User: A phenylalanine sits on a loop of this target, the CHC2 zinc finger domain-containing protein from Mucilaginibacter, beside a few strands and a pair of neighbouring arginines. How does a 92-residue minibinder meet that surface?

The target sequence is: MTILAGVITANFYMSVTSSNLVNLAAKYMILKESRRSLRGQCPFHEDAGESLMISPDKNIFKCFGCGKEGGPAEFKFAIEQLNKA

The starting binder is: SNAYNYSFEEAIALLKLIVEAVGDESVKVDEDFERRVREEHEFVLLEVINELERILKAHGLSIEEVKASDLSPELRRELKAEVRELYFIANQ

Here is the predicted structure of the unmutated complex.
Amino acid sequence: MTILAGVITANFYMSVTSSNLVNLAAKYMILKESRRSLRGQCPFHEDAGESLMISPDKNIFKCFGCGKEGGPAEFKFAIEQLNKA
Amino acid sequence: SNAYNYSFEEAIALLKLIVEAVGDESVKVDEDFERRVREEHEFVLLEVINELERILKAHGLSIEEVKASDLSPELRRELKAEVRELYFIANQ
């Protein structure tokens, strides 16, 4: 399910549509809405679940599977490492 | 019934029971986490506990008695997602 189709509060919707991290991450993974976050399959490791979470309000992510975390810069760095492999 | 049937202490105890049942090593319910949740995220905790109970009831399970042997892989992942959301919010 795309992140822009769900029923969400106005504040959460504004956070999702204005988040640099969400816009960046959406290029590489499918994000699903949750209560106050988004989640999806991590692009940085073989993820059997939906282990990567994003806070659009705080503009941060954490993968509970591989441990990668940070903001847009850290996400972009992790993507760049995949391209070098 | 109301949406929040549990005291904070009951909700934390149920959260610990769920974390143990799903076996999620990425989530630590320690004293610092409990303090942050009590101070800033009590409503999120109660919302997560209500959702966990809803999910478990849909599978014929009681949140007060759930254990690892009750959980299919799919149900385990669903419960993990809810617990991880609270943990993620509380550790920001």

Reply: Every structure and outcome here is a computational prediction, not a measurement. The binder mainly uses its fourth helix. Its F88 lies across the target's strands, S26, R84 and Y87 touch that phenylalanine, target F64, and E47, E82 and E85 form salt bridges with target R35. All mutations are in the binder, and each step is compared with the parent, the best design so far.

User: What happens with E47M/Y87M/F88Y/Q92K?

Reply: E47 pairs with target R35, Y87 rests on target F64, and Q92 hydrogen-bonds to target S55. F88 covers target S37, M53 to S55, I60 to K62 and F64. The predicted effect is strongly negative, and no reliable pose emerges. The tyrosine hydroxyl may fit poorly in the spot F88 fills, but any of these mutations could be responsible.

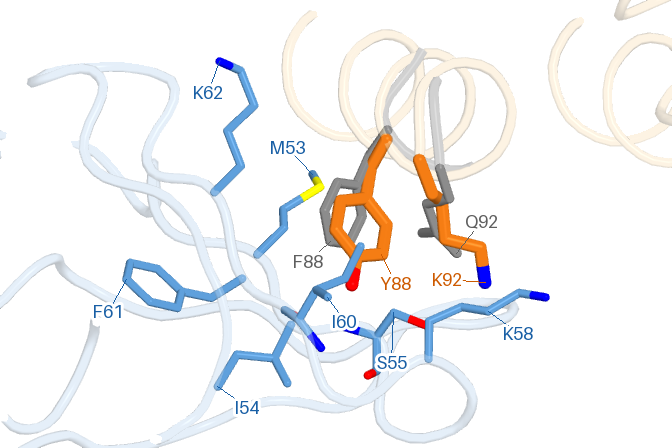
F88Y and Q92K, overlaid on the parent's pose near target M53, S55, K58 and F61, with old side chains gray, new ones orange and target residues blue. Dashes in these pictures mark polar contacts in a single prediction; only those that persist from model to model count as bonds in the text.

User: And R84P?

Reply: R84, in helix 4, lies against target M53 and F64. Proline is predicted to impair binding severely, leaving the binder's placement uncertain. It lacks the backbone NH a helix needs, so it probably distorts the segment carrying E85 and F88.

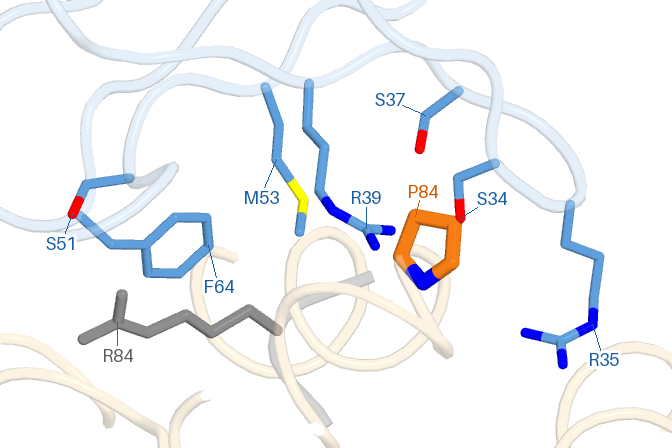
R84P, overlaid on the parent's pose near target S51, M53 and F64.

User: What about R84G?

Reply: This removes the side chain that touches target M53 and F64. It is expected to hurt badly, again without a dependable pose. Glycine may loosen the helix, leave a gap at the interface, or both.

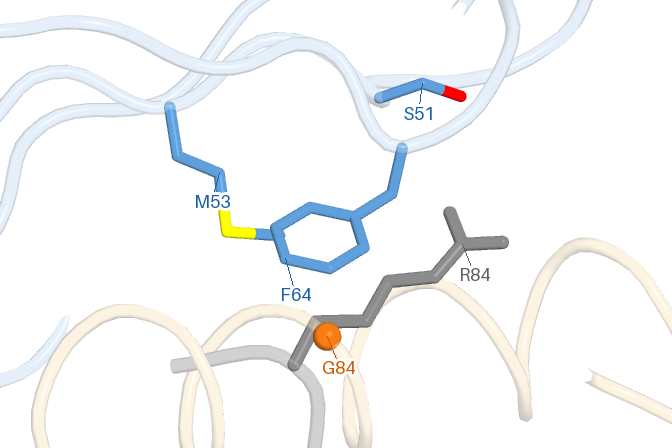
R84G beside target S51, M53 and F64.

User: How does I89D fare?

Reply: I89, late in helix 4, leans on target R36. Predicted binding is about unchanged. The aspartate only grazes target R36 and K58, and binder E85 loses its salt bridge to target R35. An acid near basic residues does not necessarily pair with them.

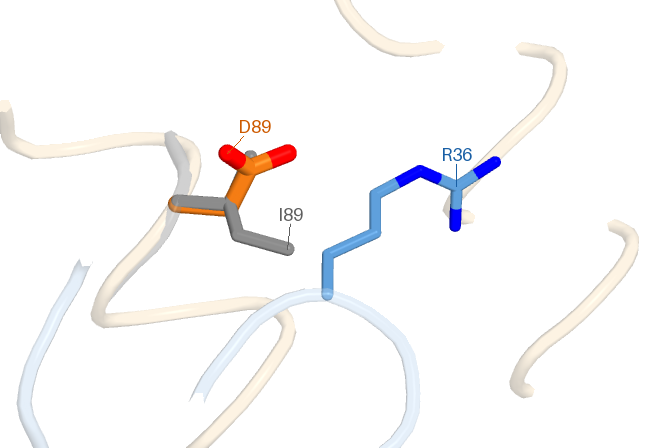
I89D beside target R36.

User: What does A81G do?

Reply: A81, also in helix 4, just brushes target R39 and M53. No real change in affinity is expected. Glycine keeps the same faint contacts, so the methyl group seems to add little, and this helix can tolerate glycine in some places.

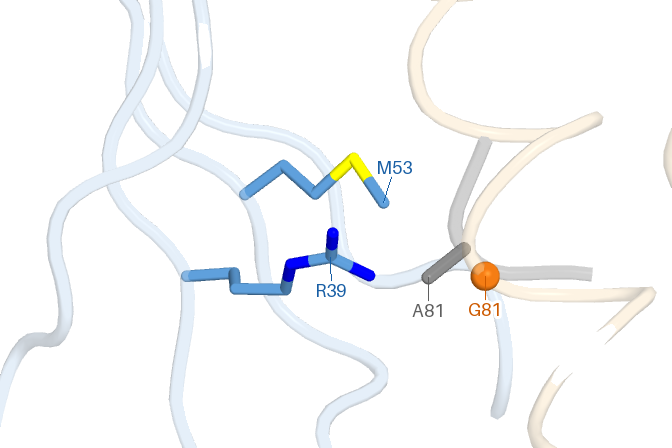
A81G beside target R39 and M53.

User: What about N5P/V44E?

Reply: Neither N5, in a loop, nor V44, in helix 3, has a lasting target contact. The predicted effect is neutral, so the parent stays. E44 does form a salt bridge with target R36, and the backbone of binder A81 gains a hydrogen bond to target R39. Either these add little here or P5 offsets them.

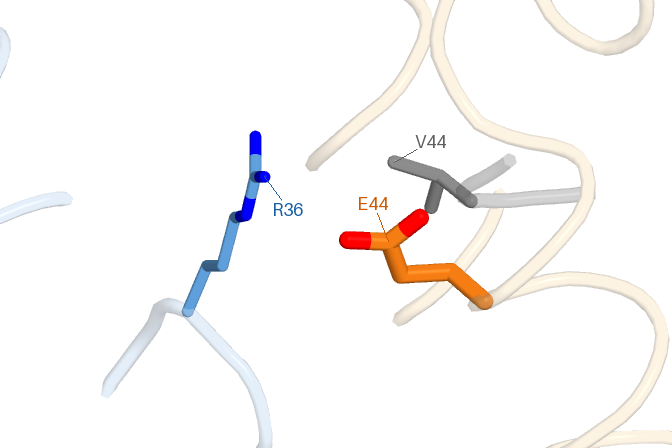
V44E beside target R36.

User: And E47H/A81V/R84D/F88Y?

Reply: These replace the E47 salt bridge to target R35, the light A81 contact, R84 against target M53 and F64, and F88 on the strands. Together they are expected to reduce affinity sharply, and no trustworthy pose remains. F88Y also appears in the first step, which makes it a suspect without isolating it.

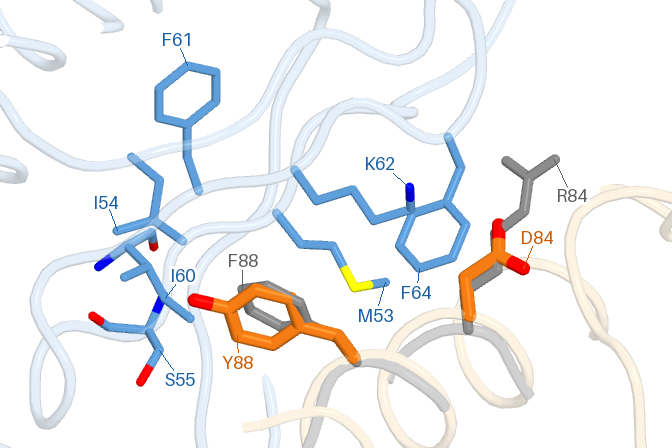
F88Y and R84D, overlaid on the parent's pose near target M53, F61, K62 and F64.

User: What does R84D do alone?

Reply: It reverses the charge next to target M53 and F64, where R84 rests. Binding is predicted to stay much the same. D84 still touches target F64, and binder K80 gains a hydrogen bond to that residue's backbone. So R84D alone does not explain the previous result. With proline and glycine both costly, position 84 seems to need a side chain and an undistorted helix more than a positive charge.

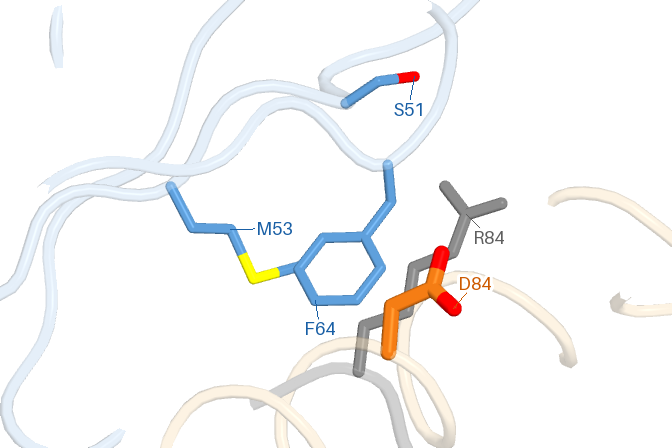
R84D beside target S51, M53 and F64.

User: What comes of V44E/E47S?

Reply: In helix 3, V44 has no stable contact and E47 pairs with target R35. The combination is predicted to improve binding and becomes the parent. E44 forms a salt bridge with target R36, while S47 hydrogen-bonds to target R35. Binder H41 and the A81 backbone gain hydrogen bonds to target R36 and R39 respectively, though E85 loses those to target S37 and the R35 backbone.

Moving the acid may spread charge better, since binder E82 and E85 are already near target R35. V44E is neutral alongside N5P, so the gain could come from S47 or from the pairing.

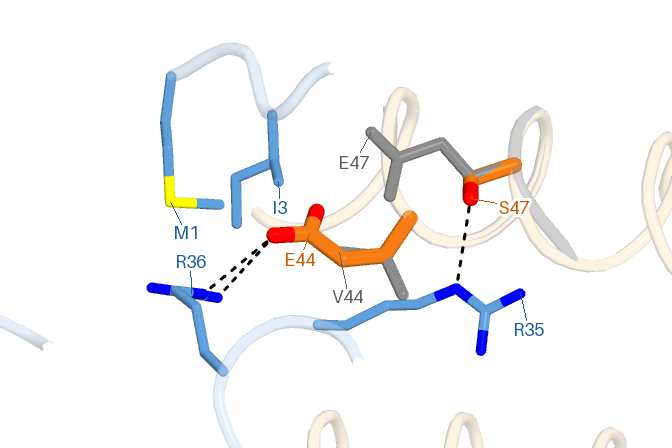
E47S and V44E near target R35 and R36, with the old binder overlaid on the new pose.

User: What about F8K?

Reply: F8 is in helix 1 and makes no persistent target contact. Lysine is expected to enhance affinity, and it is carried forward. K8 makes no such contact either, so the interface offers no explanation. An effect on the binder's own fold or surface is possible.

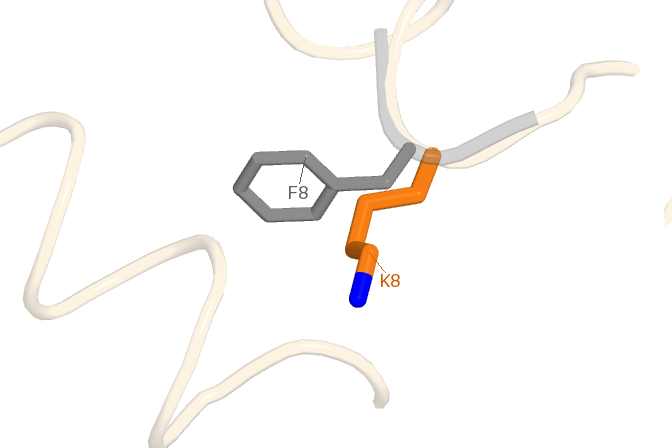
F8K, with no target residue close enough to be drawn.

User: And E51N/A81F/Y87E/Q92E?

Reply: E51 skims target R35, the A81 backbone bonds to target R39, Y87 rests on target F64, and Q92 lies against target K58 and I60. The predicted effect is heavily negative, with no credible pose. A bulky ring at 81 might crowd the interface, and E87 gives up an aromatic contact, but the causes cannot be separated.

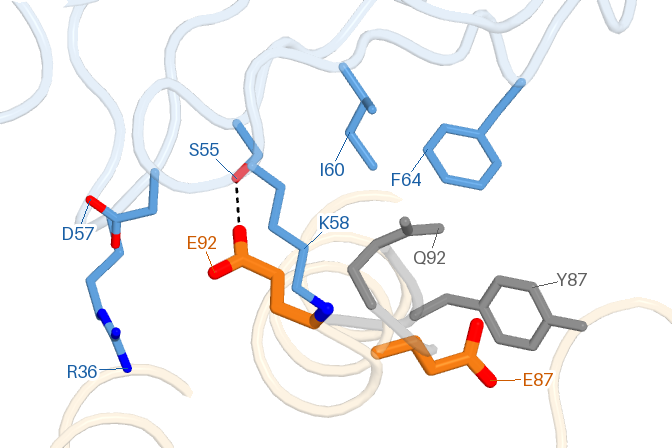
Q92E and Y87E near target R36, S55, K58, I60 and F64.

User: How about E44Q/V48T/E82G/Q92M?

Reply: E44 pairs with target R36, V48 lies against target R35, E82 pairs with target R35 and R39, and Q92 touches target K58 and I60. This set is expected to hurt considerably. Q44 hardly reaches target R36, and G82 has no lasting contact. T48 hydrogen-bonds to target R35 and M92 touches target I60 and E69, while binder H41 and A81 lose their hydrogen bonds. Losing the acids that face the arginines is a plausible cause, though not an isolated one.

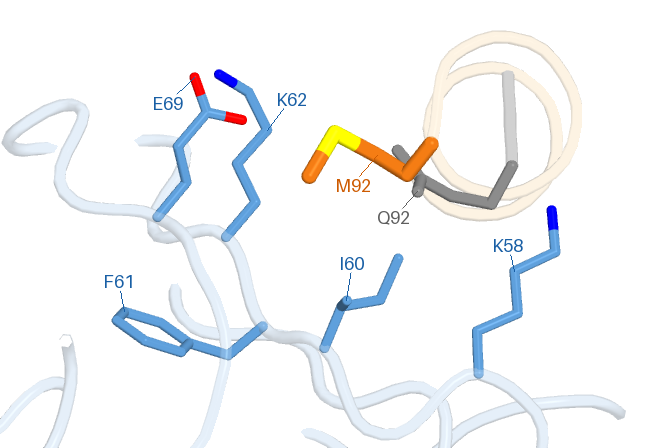
Q92M near target K58, I60, K62 and E69.

User: What does Q92E do alone?

Reply: Q92, the binder's last residue, sits against target K58 and I60. The mutation is predicted to make little difference and is not kept. E92 forms a salt bridge with target R36, hydrogen-bonds to target S55 and still touches target K58. Bonds made by an exposed, probably mobile chain end may be worth little.

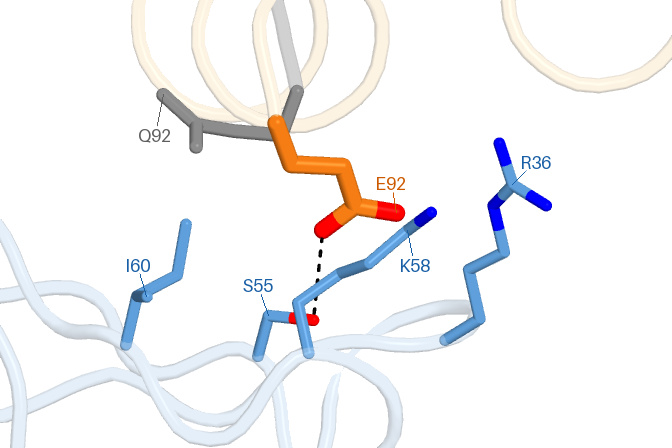
Q92E beside target R36, S55, K58 and I60.

User: What about K28P/F43Y/P73E/V83A?

Reply: K28 is in a loop, F43 in helix 3, and P73 and V83 in helix 4, none in steady contact with the target. The set is expected to help, and this becomes the parent. The new residues also lack steady contacts, so the reason is unclear. Proline may stiffen the loop, and glutamate and alanine may suit helix 4, but no single mutation can take the credit.

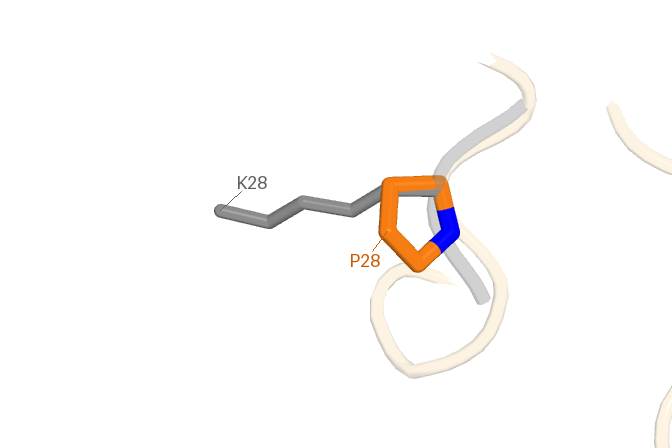
K28P, with no target residue close enough to be drawn.

User: And Q92E in this parent?

Reply: Here Q92 hydrogen-bonds to target S55 as well as touching target K58 and I60. The predicted effect is again negligible, and glutamine stays. E92 keeps the S55 bond and K58 contact, and adds a salt bridge to target R36 while leaving I60. The two similarly shaped side chains seem interchangeable.

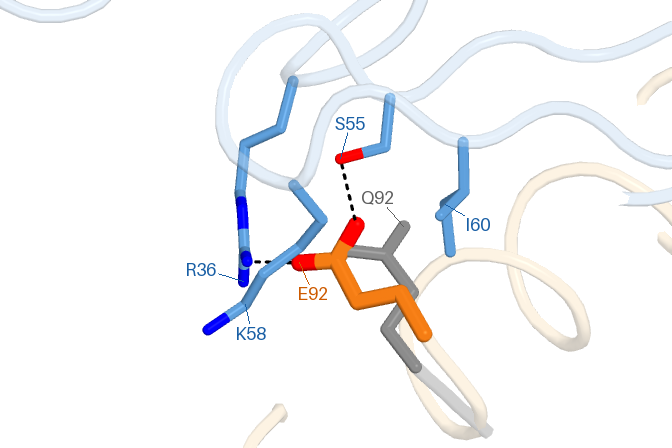
Q92E in the updated parent, beside target R36, S55, K58 and I60.

User: What happens with E85L/Q92N?

Reply: E85 hydrogen-bonds to target S34, touches target M53 and forms salt bridges with target R35 and R39. Q92 bonds to target S55. The pair is predicted to impair binding greatly. L85 fits against target S34, R35 and M53 but cannot make the polar bonds. N92 trades target S55 for a backbone hydrogen bond with target K58, and binder A81 and R84 lose hydrogen bonds to target R39 and S51. Removing the central acid is the likelier cause, although N92 may contribute.

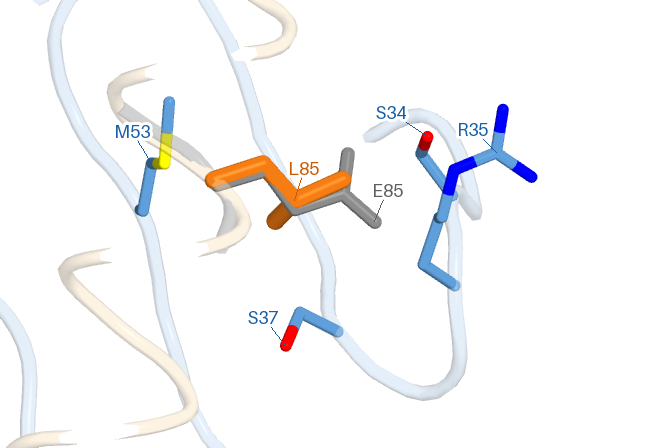
E85L near target S34, R35, S37 and M53, with the old binder overlaid on the new pose.

User: And V48I/E82R/F88R/I89L?

Reply: V48 and I89 flank target R35, E82 pairs with target R35 and R39, and F88 covers the strands. The mutations are expected to reduce affinity drastically, and the pose becomes unreliable. R82 would face like charges and R88 would put a charge on a largely nonpolar patch, either of which could account for it.

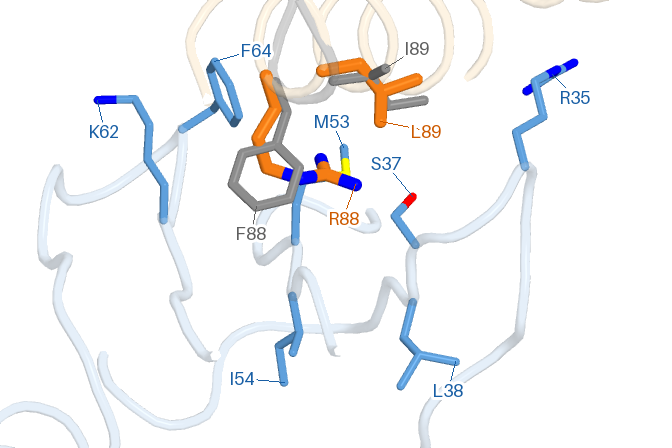
F88R and I89L, overlaid on the parent's pose near target R35, S37, M53 and F64.

User: Which design is best overall?

Reply: The one carrying V44E/E47S, F8K and K28P/F43Y/P73E/V83A. It is predicted to bind far better than the start, with a confidently modelled interface.

Its sequence is: SNAYNYSKEEAIALLKLIVEAVGDESVPVDEDFERRVREEHEYELLSVINELERILKAHGLSIEEVKASDLSEELRRELKAEARELYFIANQ

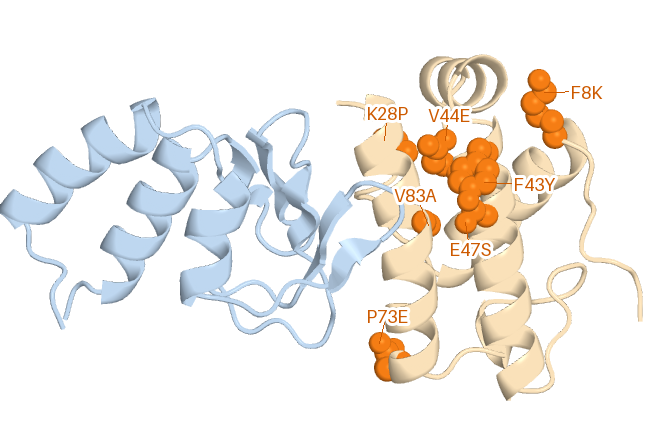
The final complex, with the target pale blue, the binder pale orange and side chains that differ from the start as orange spheres.

User: What does this target want from a binder?

Reply: The predictions favor a nonpolar aromatic anchor with acids alongside. Binder F88 covers the patch around target M53, I54 and F61, while binder S26, R84 and Y87 surround target F64. Glutamates at binder 82 and 85 meet target R35 and R39, and another at 44 meets target R36, accompanied by a small polar serine at 47. Binder 81 does well with a small side chain, 89 tolerates aspartate, and 92 takes glutamine or glutamate.

They disfavor proline or glycine at binder 84. Replacing Y87, F88, E82 or E85 also looks risky, though those changes only appear in combinations. An extra salt bridge does not guarantee a predicted gain, and positions away from the interface can supply one.